Quinolinate synthase from Clostridium poses a mixed chemical problem: at this largely helical site, hydrophobic side chains lie among glutamates and lysines. A binder has to cover the greasy patches while accommodating the charges beside them. Ours is a nanobody, numbered sequentially along its chain, as is the target. All structures and binding effects here are computed predictions, not experimental findings.

Target sequence: MVCPNLETCPFINNSDEKLKDDIIKYKSKFCNADYEKCARFILSNTTVEVPIDLAPDEIKRLERLMKT

Starting nanobody: QWQLVESGGGLVQAGGSLRLSCTASGFTSIIYKEGWYRQTAGNEREWVAAIYINGNTEYADSVKGRFTISRDNAKNTVYLQMNSLKPEDTAVYYCAARVVDSEGDYAGYIYWGQGTPVTVSS

The two are predicted to dock like this:
């Protein structure tokens, strides 16, 4: 299913051409598929502000942020 | 040895109320979302309600206005208050928890309780 935050996510909506291939990959794995596994989605449902550069697959960073 | 233990199910007449409880213990993973699903024989599990770590709640359309999910963090317990029960609410109710575990290299994995049966008689 499509992530409810897809339209507003600053990470996915980054226009930097250097990130284009990575963004396509993240969309296929998370945003348009199993978005419940996306680190950005998970953190957005906590009290911690989501860093602009947190990638969907950064599980260790996610856990560290959730513990602060 | 994690556990999700449901309680509070039973038999109730239509129009009545029940309160389900789900107590979590033994998780080494961080639980970020908890909720309830229900299942009738021969059908897929149906999502009912969820509560996130930030306190946001969500409900299936079929239960909005009748069911309320809440959490007591001191008791590690999530509640489902079910009011104005209908025979169509008859199901086995399952507690569910979604977790983050960096040592296991997974996020969003869902753990299930064993289920508590609810029967609503007409």
């Amino acid at each position: 299913m499509v992530c409810p935050n897809l339209e507003t996510c600053p990470f996915i909506n980054n226009s930097d051409e250097k990130l284009k291939d990575d963004i396509i990959k993240y969309k296929s794995k998370f945003c348009n598929a199993d978005y419940e596994k996306c680190a950005r989605f998970i953190l957005s449902n906590t009290t911690v502000e989501v860093p602009i550069d947190l990638a969907p697959d950064e599980i260790k960073r996610l856990e560290r942020l959730m513990k602060t | 040895q994690w556990q999700l233990v449901e309680s509070g199910g039973g038999l109730v007449q239509a129009g009545g109320s029940l309160r389900l409880s789900c107590t979590a213990s033994g998780f080494t993973s961080i639980i970020y979302k908890e909720g309830w699903y229900r299942q009738t024989a021969g059908n897929e599990r149906e999502w009912v309600a969820a509560i996130y770590i930030n306190g946001n709640t969500e409900y299936a359309d079929s239960v909005k206005g009748r069911f309320t999910i809440s959490r007591d963090n001191a008791k590690n317990t999530v509640y489902l208050q079910m009011n104005s029960l209908k025979p169509e609410d008859t199901a086995v109710y399952y507690c569910a928890a979604r977790v983050v575990d960096s040592e296991g290299d997974y996020a969003g994995y869902i753990y299930w309780g064993q289920g508590t049966p609810v029967t609503v008689s007409s």

Initially, the binder's CDR1 loop reaches target Glu36, Ile42, Met66 and Lys67. CDR2 lies against target Phe41, Asn45 and Thr46, while CDR3 mainly meets the target helix carrying Ile59 through Met66. Residues below belong to the binder unless marked as the target's.

## Variant 1: E58K+V100L+G108L

Glu58 in CDR2 has no stable contact. In CDR3, Val100 rests against target Ile42, Leu62, Glu63 and Met66, and Gly108 grazes target Glu36, Lys37 and Ile42. Through these three changes, predicted affinity rises, and the variant becomes the running best.

Lys58 hydrogen-bonds to target Tyr35 and forms a salt bridge with target Glu36. Leu100 touches target Leu62 and Glu63, and Leu108 covers target Lys37 and Ile42. Elsewhere, CDR2 gains hydrogen bonds to target Glu36 and Asn45. Complementary charge and added hydrophobic surface may both contribute.

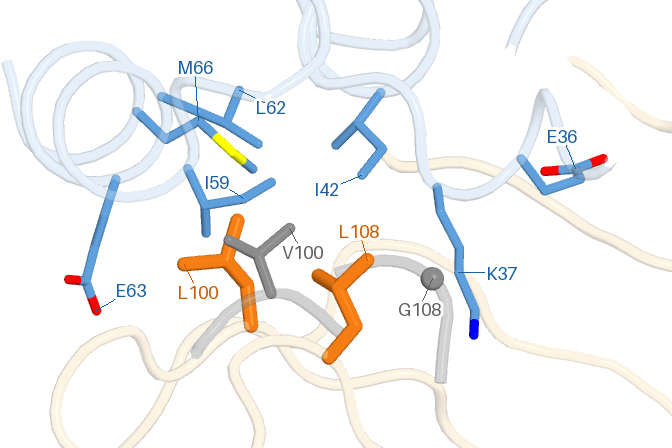
V100L and G108L near target Lys37, Ile42, Leu62 and Glu63, with old side chains gray, new ones orange and target residues blue. Only one of the repeated predictions is pictured each time, with dashes for its possible hydrogen bonds; the discussion ignores those that don't recur across predictions.

## Variant 2: K33L+N54T+L100F

Lys33 in CDR1 pairs with the charge of target Glu36, Asn54 in CDR2 contacts target Asn45 and Thr46, and Leu100 meets target Leu62 and Glu63. If you make these changes, predicted binding goes down sharply.

No reliable binding arrangement emerges. Leucine cannot keep the salt bridge, but any of the three changes could be responsible.

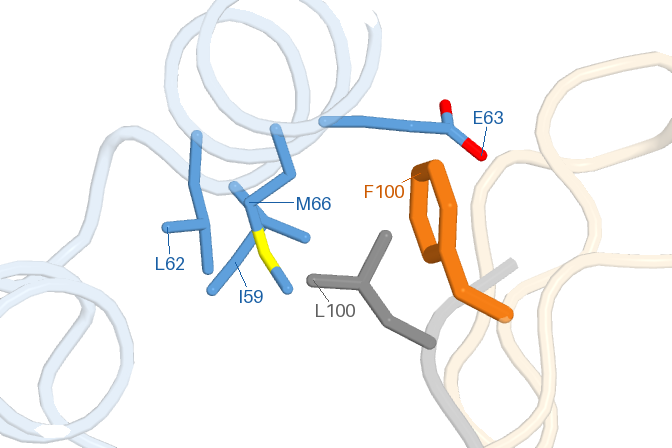
L100F, overlaid on the earlier design's pose, near target Leu62 and Glu63.

## Variant 3: I53S+A107F

Ile53 in CDR2 shares a backbone hydrogen bond with target Asn45 and leans on target Thr46. Ala107 in CDR3 touches target Ile59. Modelled binding after these changes deteriorates greatly.

Ser53 bonds to the backbone of target Asn45 but gives up the packing, while Phe107 reaches target Ile59 and Lys60. Lost hydrophobic contact at 53 or excess bulk at 107 may be the cost.

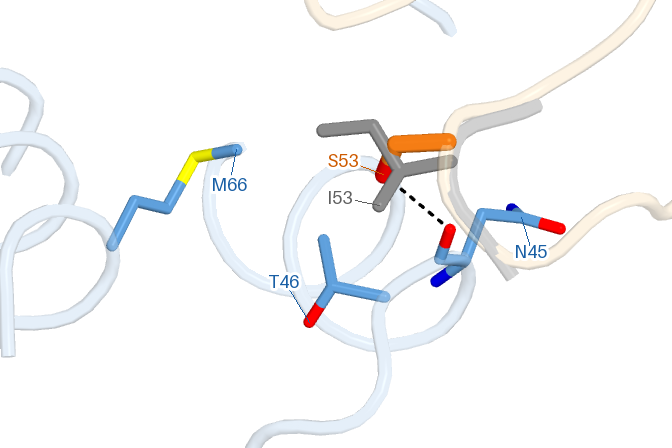
I53S beside target Asn45, Thr46 and Met66.

## Variant 4: R98Y+Y106T

Neither Arg98 nor Tyr106, both in CDR3, now touches the target consistently. Introduced into the running best, the pair of changes produces a predicted gain in binding and is carried forward.

The new residues make no lasting contact either, so the contacts leave this gain unexplained.

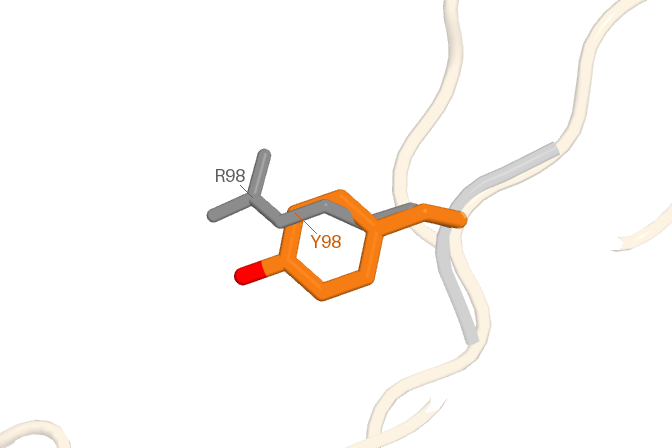
R98Y, with no target residue near enough to draw.

## Variant 5: S102R+L108G

Ser102 in CDR3 touches target Lys60 and hydrogen-bonds to target Glu63, and Leu108 covers target Lys37 and Ile42. Grafting these changes onto the running best loosens its predicted grip.

Arg102 forms a salt bridge with target Glu63 but approaches the positive target Lys67, and Gly108 loses contact. Repulsion and lost packing plausibly outweigh the new bridge.

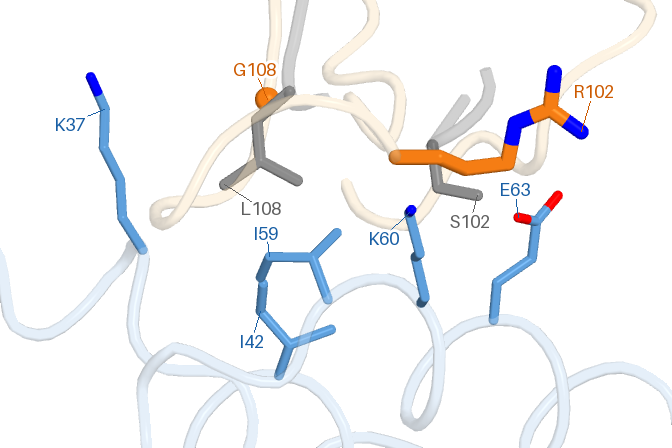
S102R and L108G near target Lys37, Ile42, Lys60 and Glu63.

## Variant 6: Y32F+I53L

Tyr32 in CDR1 sits against target Ile42, and Ile53 holds target Asn45 and Thr46. Put simply, these changes are predicted to make the binder stick less tightly.

Both replacements keep their packing, but Leu53 lacks the backbone bond to target Asn45. Even moving a side chain's branch point may disturb the backbone, although the missing tyrosine hydroxyl could also matter.

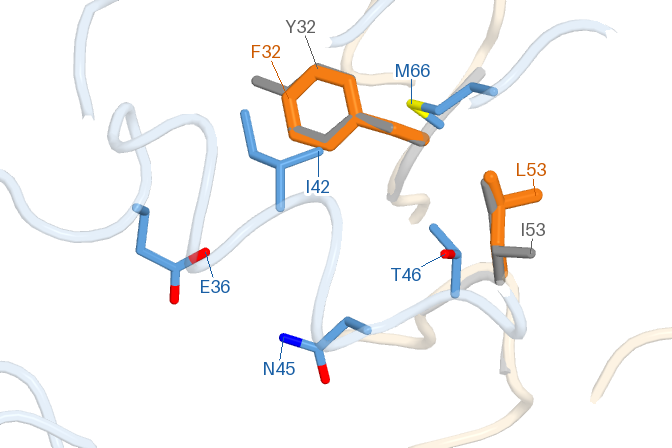
I53L and Y32F near target Ile42, Asn45 and Thr46.

## Variant 7: I53H+K58W+L108V

Ile53 engages target Asn45 and Thr46, Lys58 bonds to target Tyr35, and Leu108 covers target Lys37 and Ile42. With the binder modified at all three, computed affinity falls steeply.

Its placement becomes uncertain, perhaps because several anchors are disturbed at once.

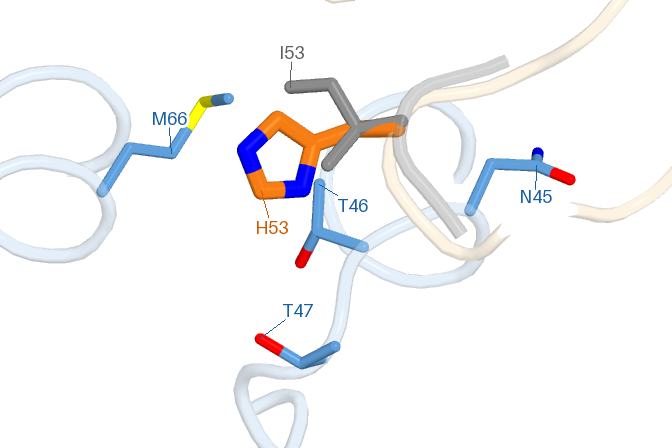
I53H beside target Asn45, Thr46 and Thr47.

## Variant 8: Y52T+S102T

Tyr52 in CDR2 hydrogen-bonds to target Glu36 and lies against target Phe41 and Asn45. Ser102 meets target Lys60 and Glu63. If you make both threonine, expected binding goes far down.

The new contacts cannot be assigned, but threonine is probably too short to do both of the tyrosine's jobs.

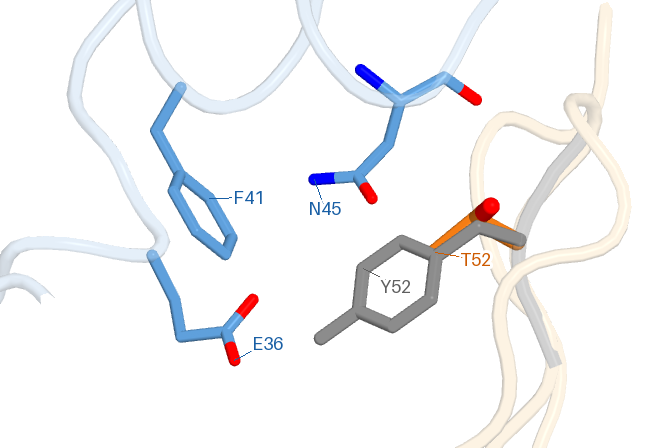
Y52T, overlaid on the earlier design's pose, near target Glu36, Phe41 and Asn45.

## Variant 9: N54T+L100M

Asn54 pairs backbone to backbone with target Asn45 and touches target Thr46, while Leu100 now contacts target Ile59, Leu62 and Glu63. Predicted binding after these changes deteriorates severely.

The complex has no dependable geometry. N54T also appears in variant 2, suggesting that a beta-branched residue suits this loop position poorly, though position 100 changes both times.

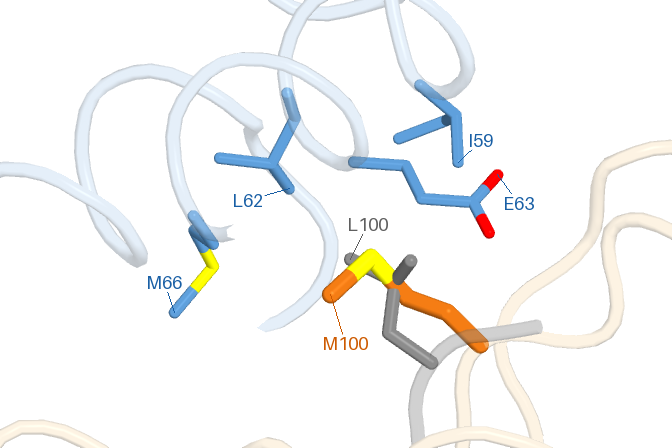
L100M among target Ile59, Leu62, Glu63 and Met66.

## Variant 10: K33H+I53N+L100S

Lys33 forms its salt bridge with target Glu36, Ile53 holds target Asn45 and Thr46, and Leu100 meets target Ile59, Leu62 and Glu63. Introduced into the running best, these changes produce a large loss in modelled binding.

His33 hydrogen-bonds to target Glu36 in place of the bridge, Asn53 loses the backbone bond, and Ser100 only brushes target Ile59. Ser102 also loses its contacts. The new polar groups apparently cannot replace charge pairing and hydrophobic packing.

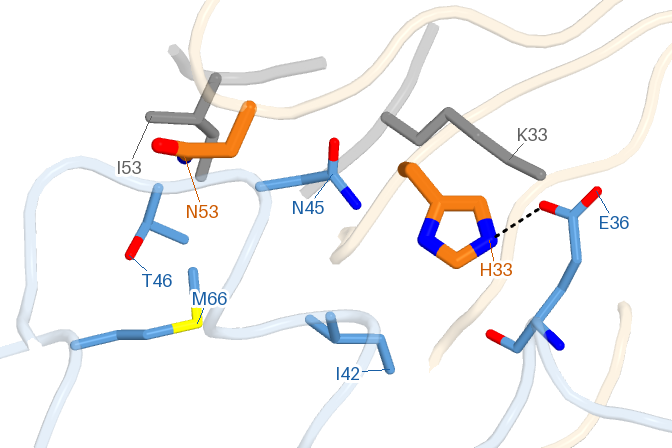
I53N and K33H near target Glu36, Ile42, Asn45 and Thr46.

## Variant 11: Y32F+S102R

Tyr32 touches target Ile42, and Ser102 meets target Lys60 and Glu63. Grafting this pair of changes onto the running best greatly loosens its computed grip.

Phe32 keeps its contact, but Arg102 scarcely reaches target Glu63, and Ala107 leaves target Ile59, as in variant 5. Arginine may be too large for CDR3 to settle here.

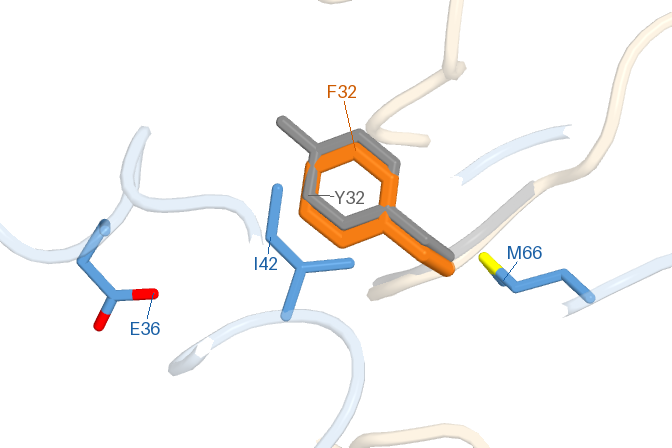
Y32F beside target Glu36, Ile42 and Met66.

## Variant 12: Y52I+S102E

Tyr52 contacts target Glu36, Phe41 and Asn45, while Ser102 bonds to target Glu63. In short, these changes are expected to make the binder stick far less tightly.

No trustworthy structure results. Isoleucine lacks the tyrosine's hydroxyl, and Glu102 might repel target Glu63.

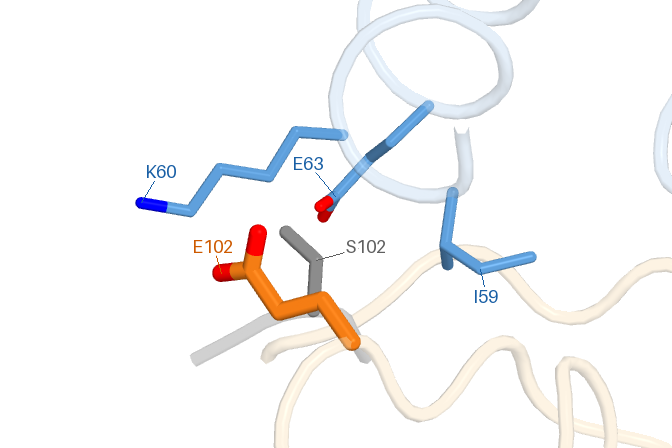
S102E near target Ile59, Lys60 and Glu63.

## Variant 13: K58E+L108G

Lys58 bonds to target Tyr35, and Leu108 covers target Lys37 and Ile42. Through these changes both revert to their starting residues, and predicted affinity falls.

Glu58 puts negative charge near target Glu36, which loses its hydrogen bond from the binder's Tyr52. Gly108 merely skims target Lys37. This supports the reading of variant 1 without separating charge from packing.

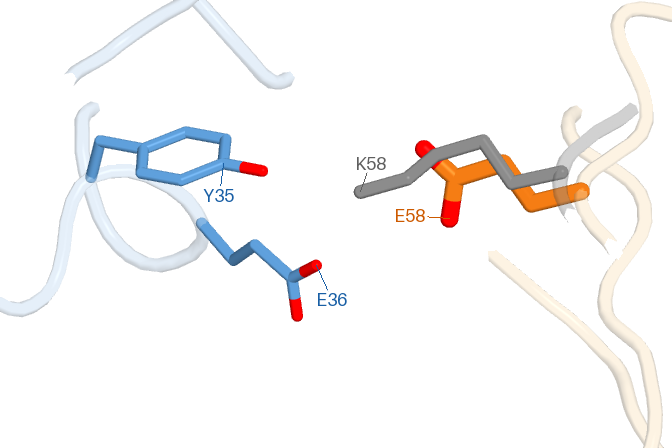
K58E beside target Tyr35 and Glu36.

## Variant 14: Y32N+I53V

Tyr32 rests on target Ile42, and Ile53 engages target Asn45 and Thr46. If you shorten both this way, modelled binding drops markedly.

The binder cannot be placed with confidence. Reduced hydrophobic coverage is a plausible cause.

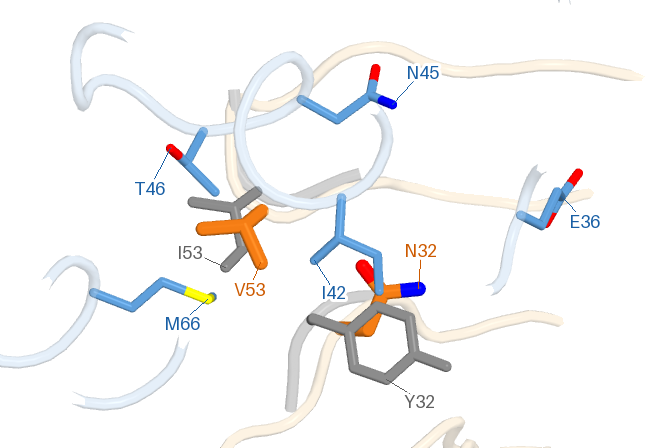
I53V and Y32N near target Ile42, Asn45 and Thr46.

## Variant 15: S29F+L100V

Ser29 in CDR1 has no persistent contact, whereas Leu100 touches target Ile59, Leu62 and Glu63. Computed binding after these changes deteriorates.

Phe29 finds no partner, and Val100 retains only target Glu63. Valine probably reaches the helix's hydrophobic residues less well than leucine.

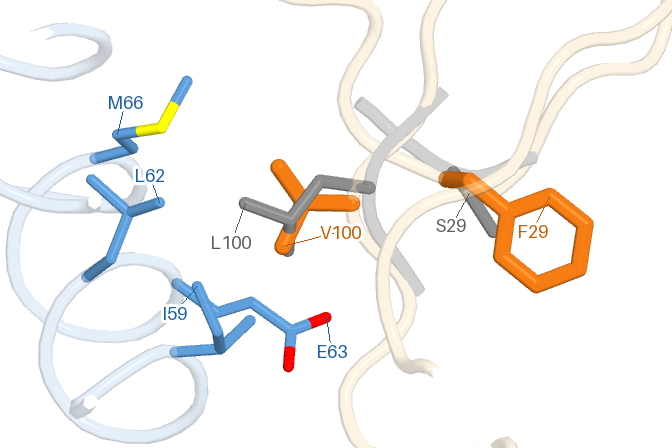
L100V and S29F, with target Ile59, Leu62, Glu63 and Met66.

## Variant 16: N54Q+A107W

Asn54 lies against target Asn45 and Thr46, and Ala107 against target Ile59. Introduced into the running best, these changes produce a large predicted loss in binding.

The geometry is unresolved. Both residues grow, so crowding is possible, as with Phe107 in variant 3.

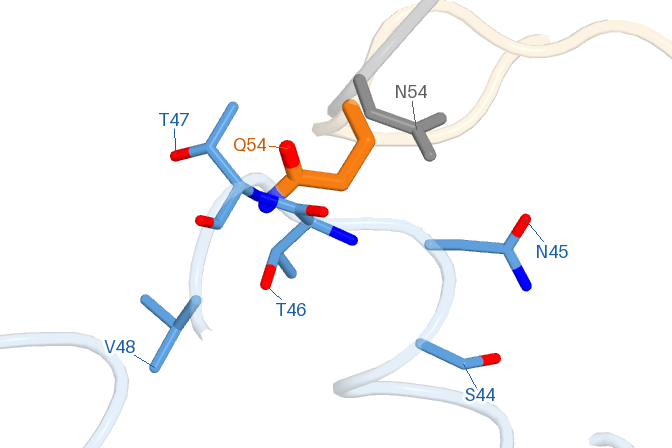
N54Q, overlaid on the earlier design's pose, near target Ser44, Asn45, Thr46 and Thr47.

## Variant 17: S102A+Y109E

Ser102 touches target Lys60 and bonds to target Glu63, while Tyr109 in CDR3 has no stable contact. Grafting these changes onto the running best improves its predicted grip, and both are kept.

Ala102 nestles against target Ile59, Lys60 and Glu63, bonding to the last through its own backbone. A small side chain may let the loop sit closer, although Glu109 could contribute without steady contact.

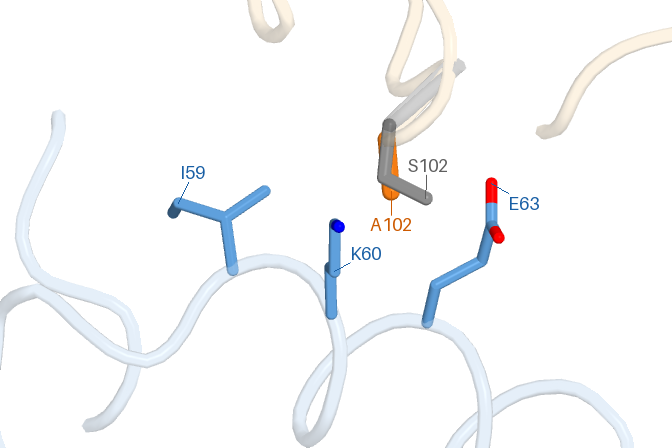
S102A beside target Ile59, Lys60 and Glu63.

## What the target favors

The overall best is variant 17, which carries E58K+R98Y+V100L+S102A+Y106T+G108L+Y109E. It is predicted to bind far better than the start, with a confidently modelled interface.

Final nanobody: QWQLVESGGGLVQAGGSLRLSCTASGFTSIIYKEGWYRQTAGNEREWVAAIYINGNTKYADSVKGRFTISRDNAKNTVYLQMNSLKPEDTAVYYCAAYVLDAEGDTALEIYWGQGTPVTVSS

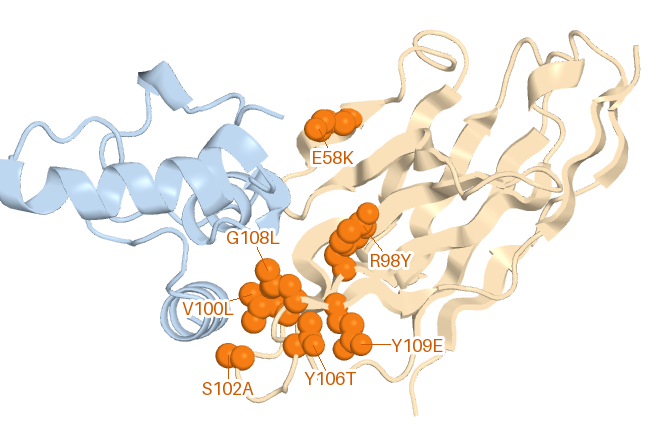
The final complex, with the target pale blue, the binder pale orange and side chains that differ from the start as orange spheres.

Because changes always come in groups, preferences at single positions are inferences. Around target Tyr35 and Glu36, the predictions favor positive Lys33 and Lys58, together with the ring and hydroxyl of Tyr52. Along target Asn45 and Thr46, they favor Ile53 and Asn54, which combine backbone bonds with packing. Hydrophobic coverage comes from Tyr32 and Leu108 on target Ile42, and from Leu100 on target Leu62. Small residues, preferably alanine, suit binder positions 102 and 107 beside target Ile59.

The predictions argue against bulky or charged residues at 102, aromatics at 107, an acid at 58, shorter side chains at 100 and 108, and even conservative replacements at 32, 53 and 54.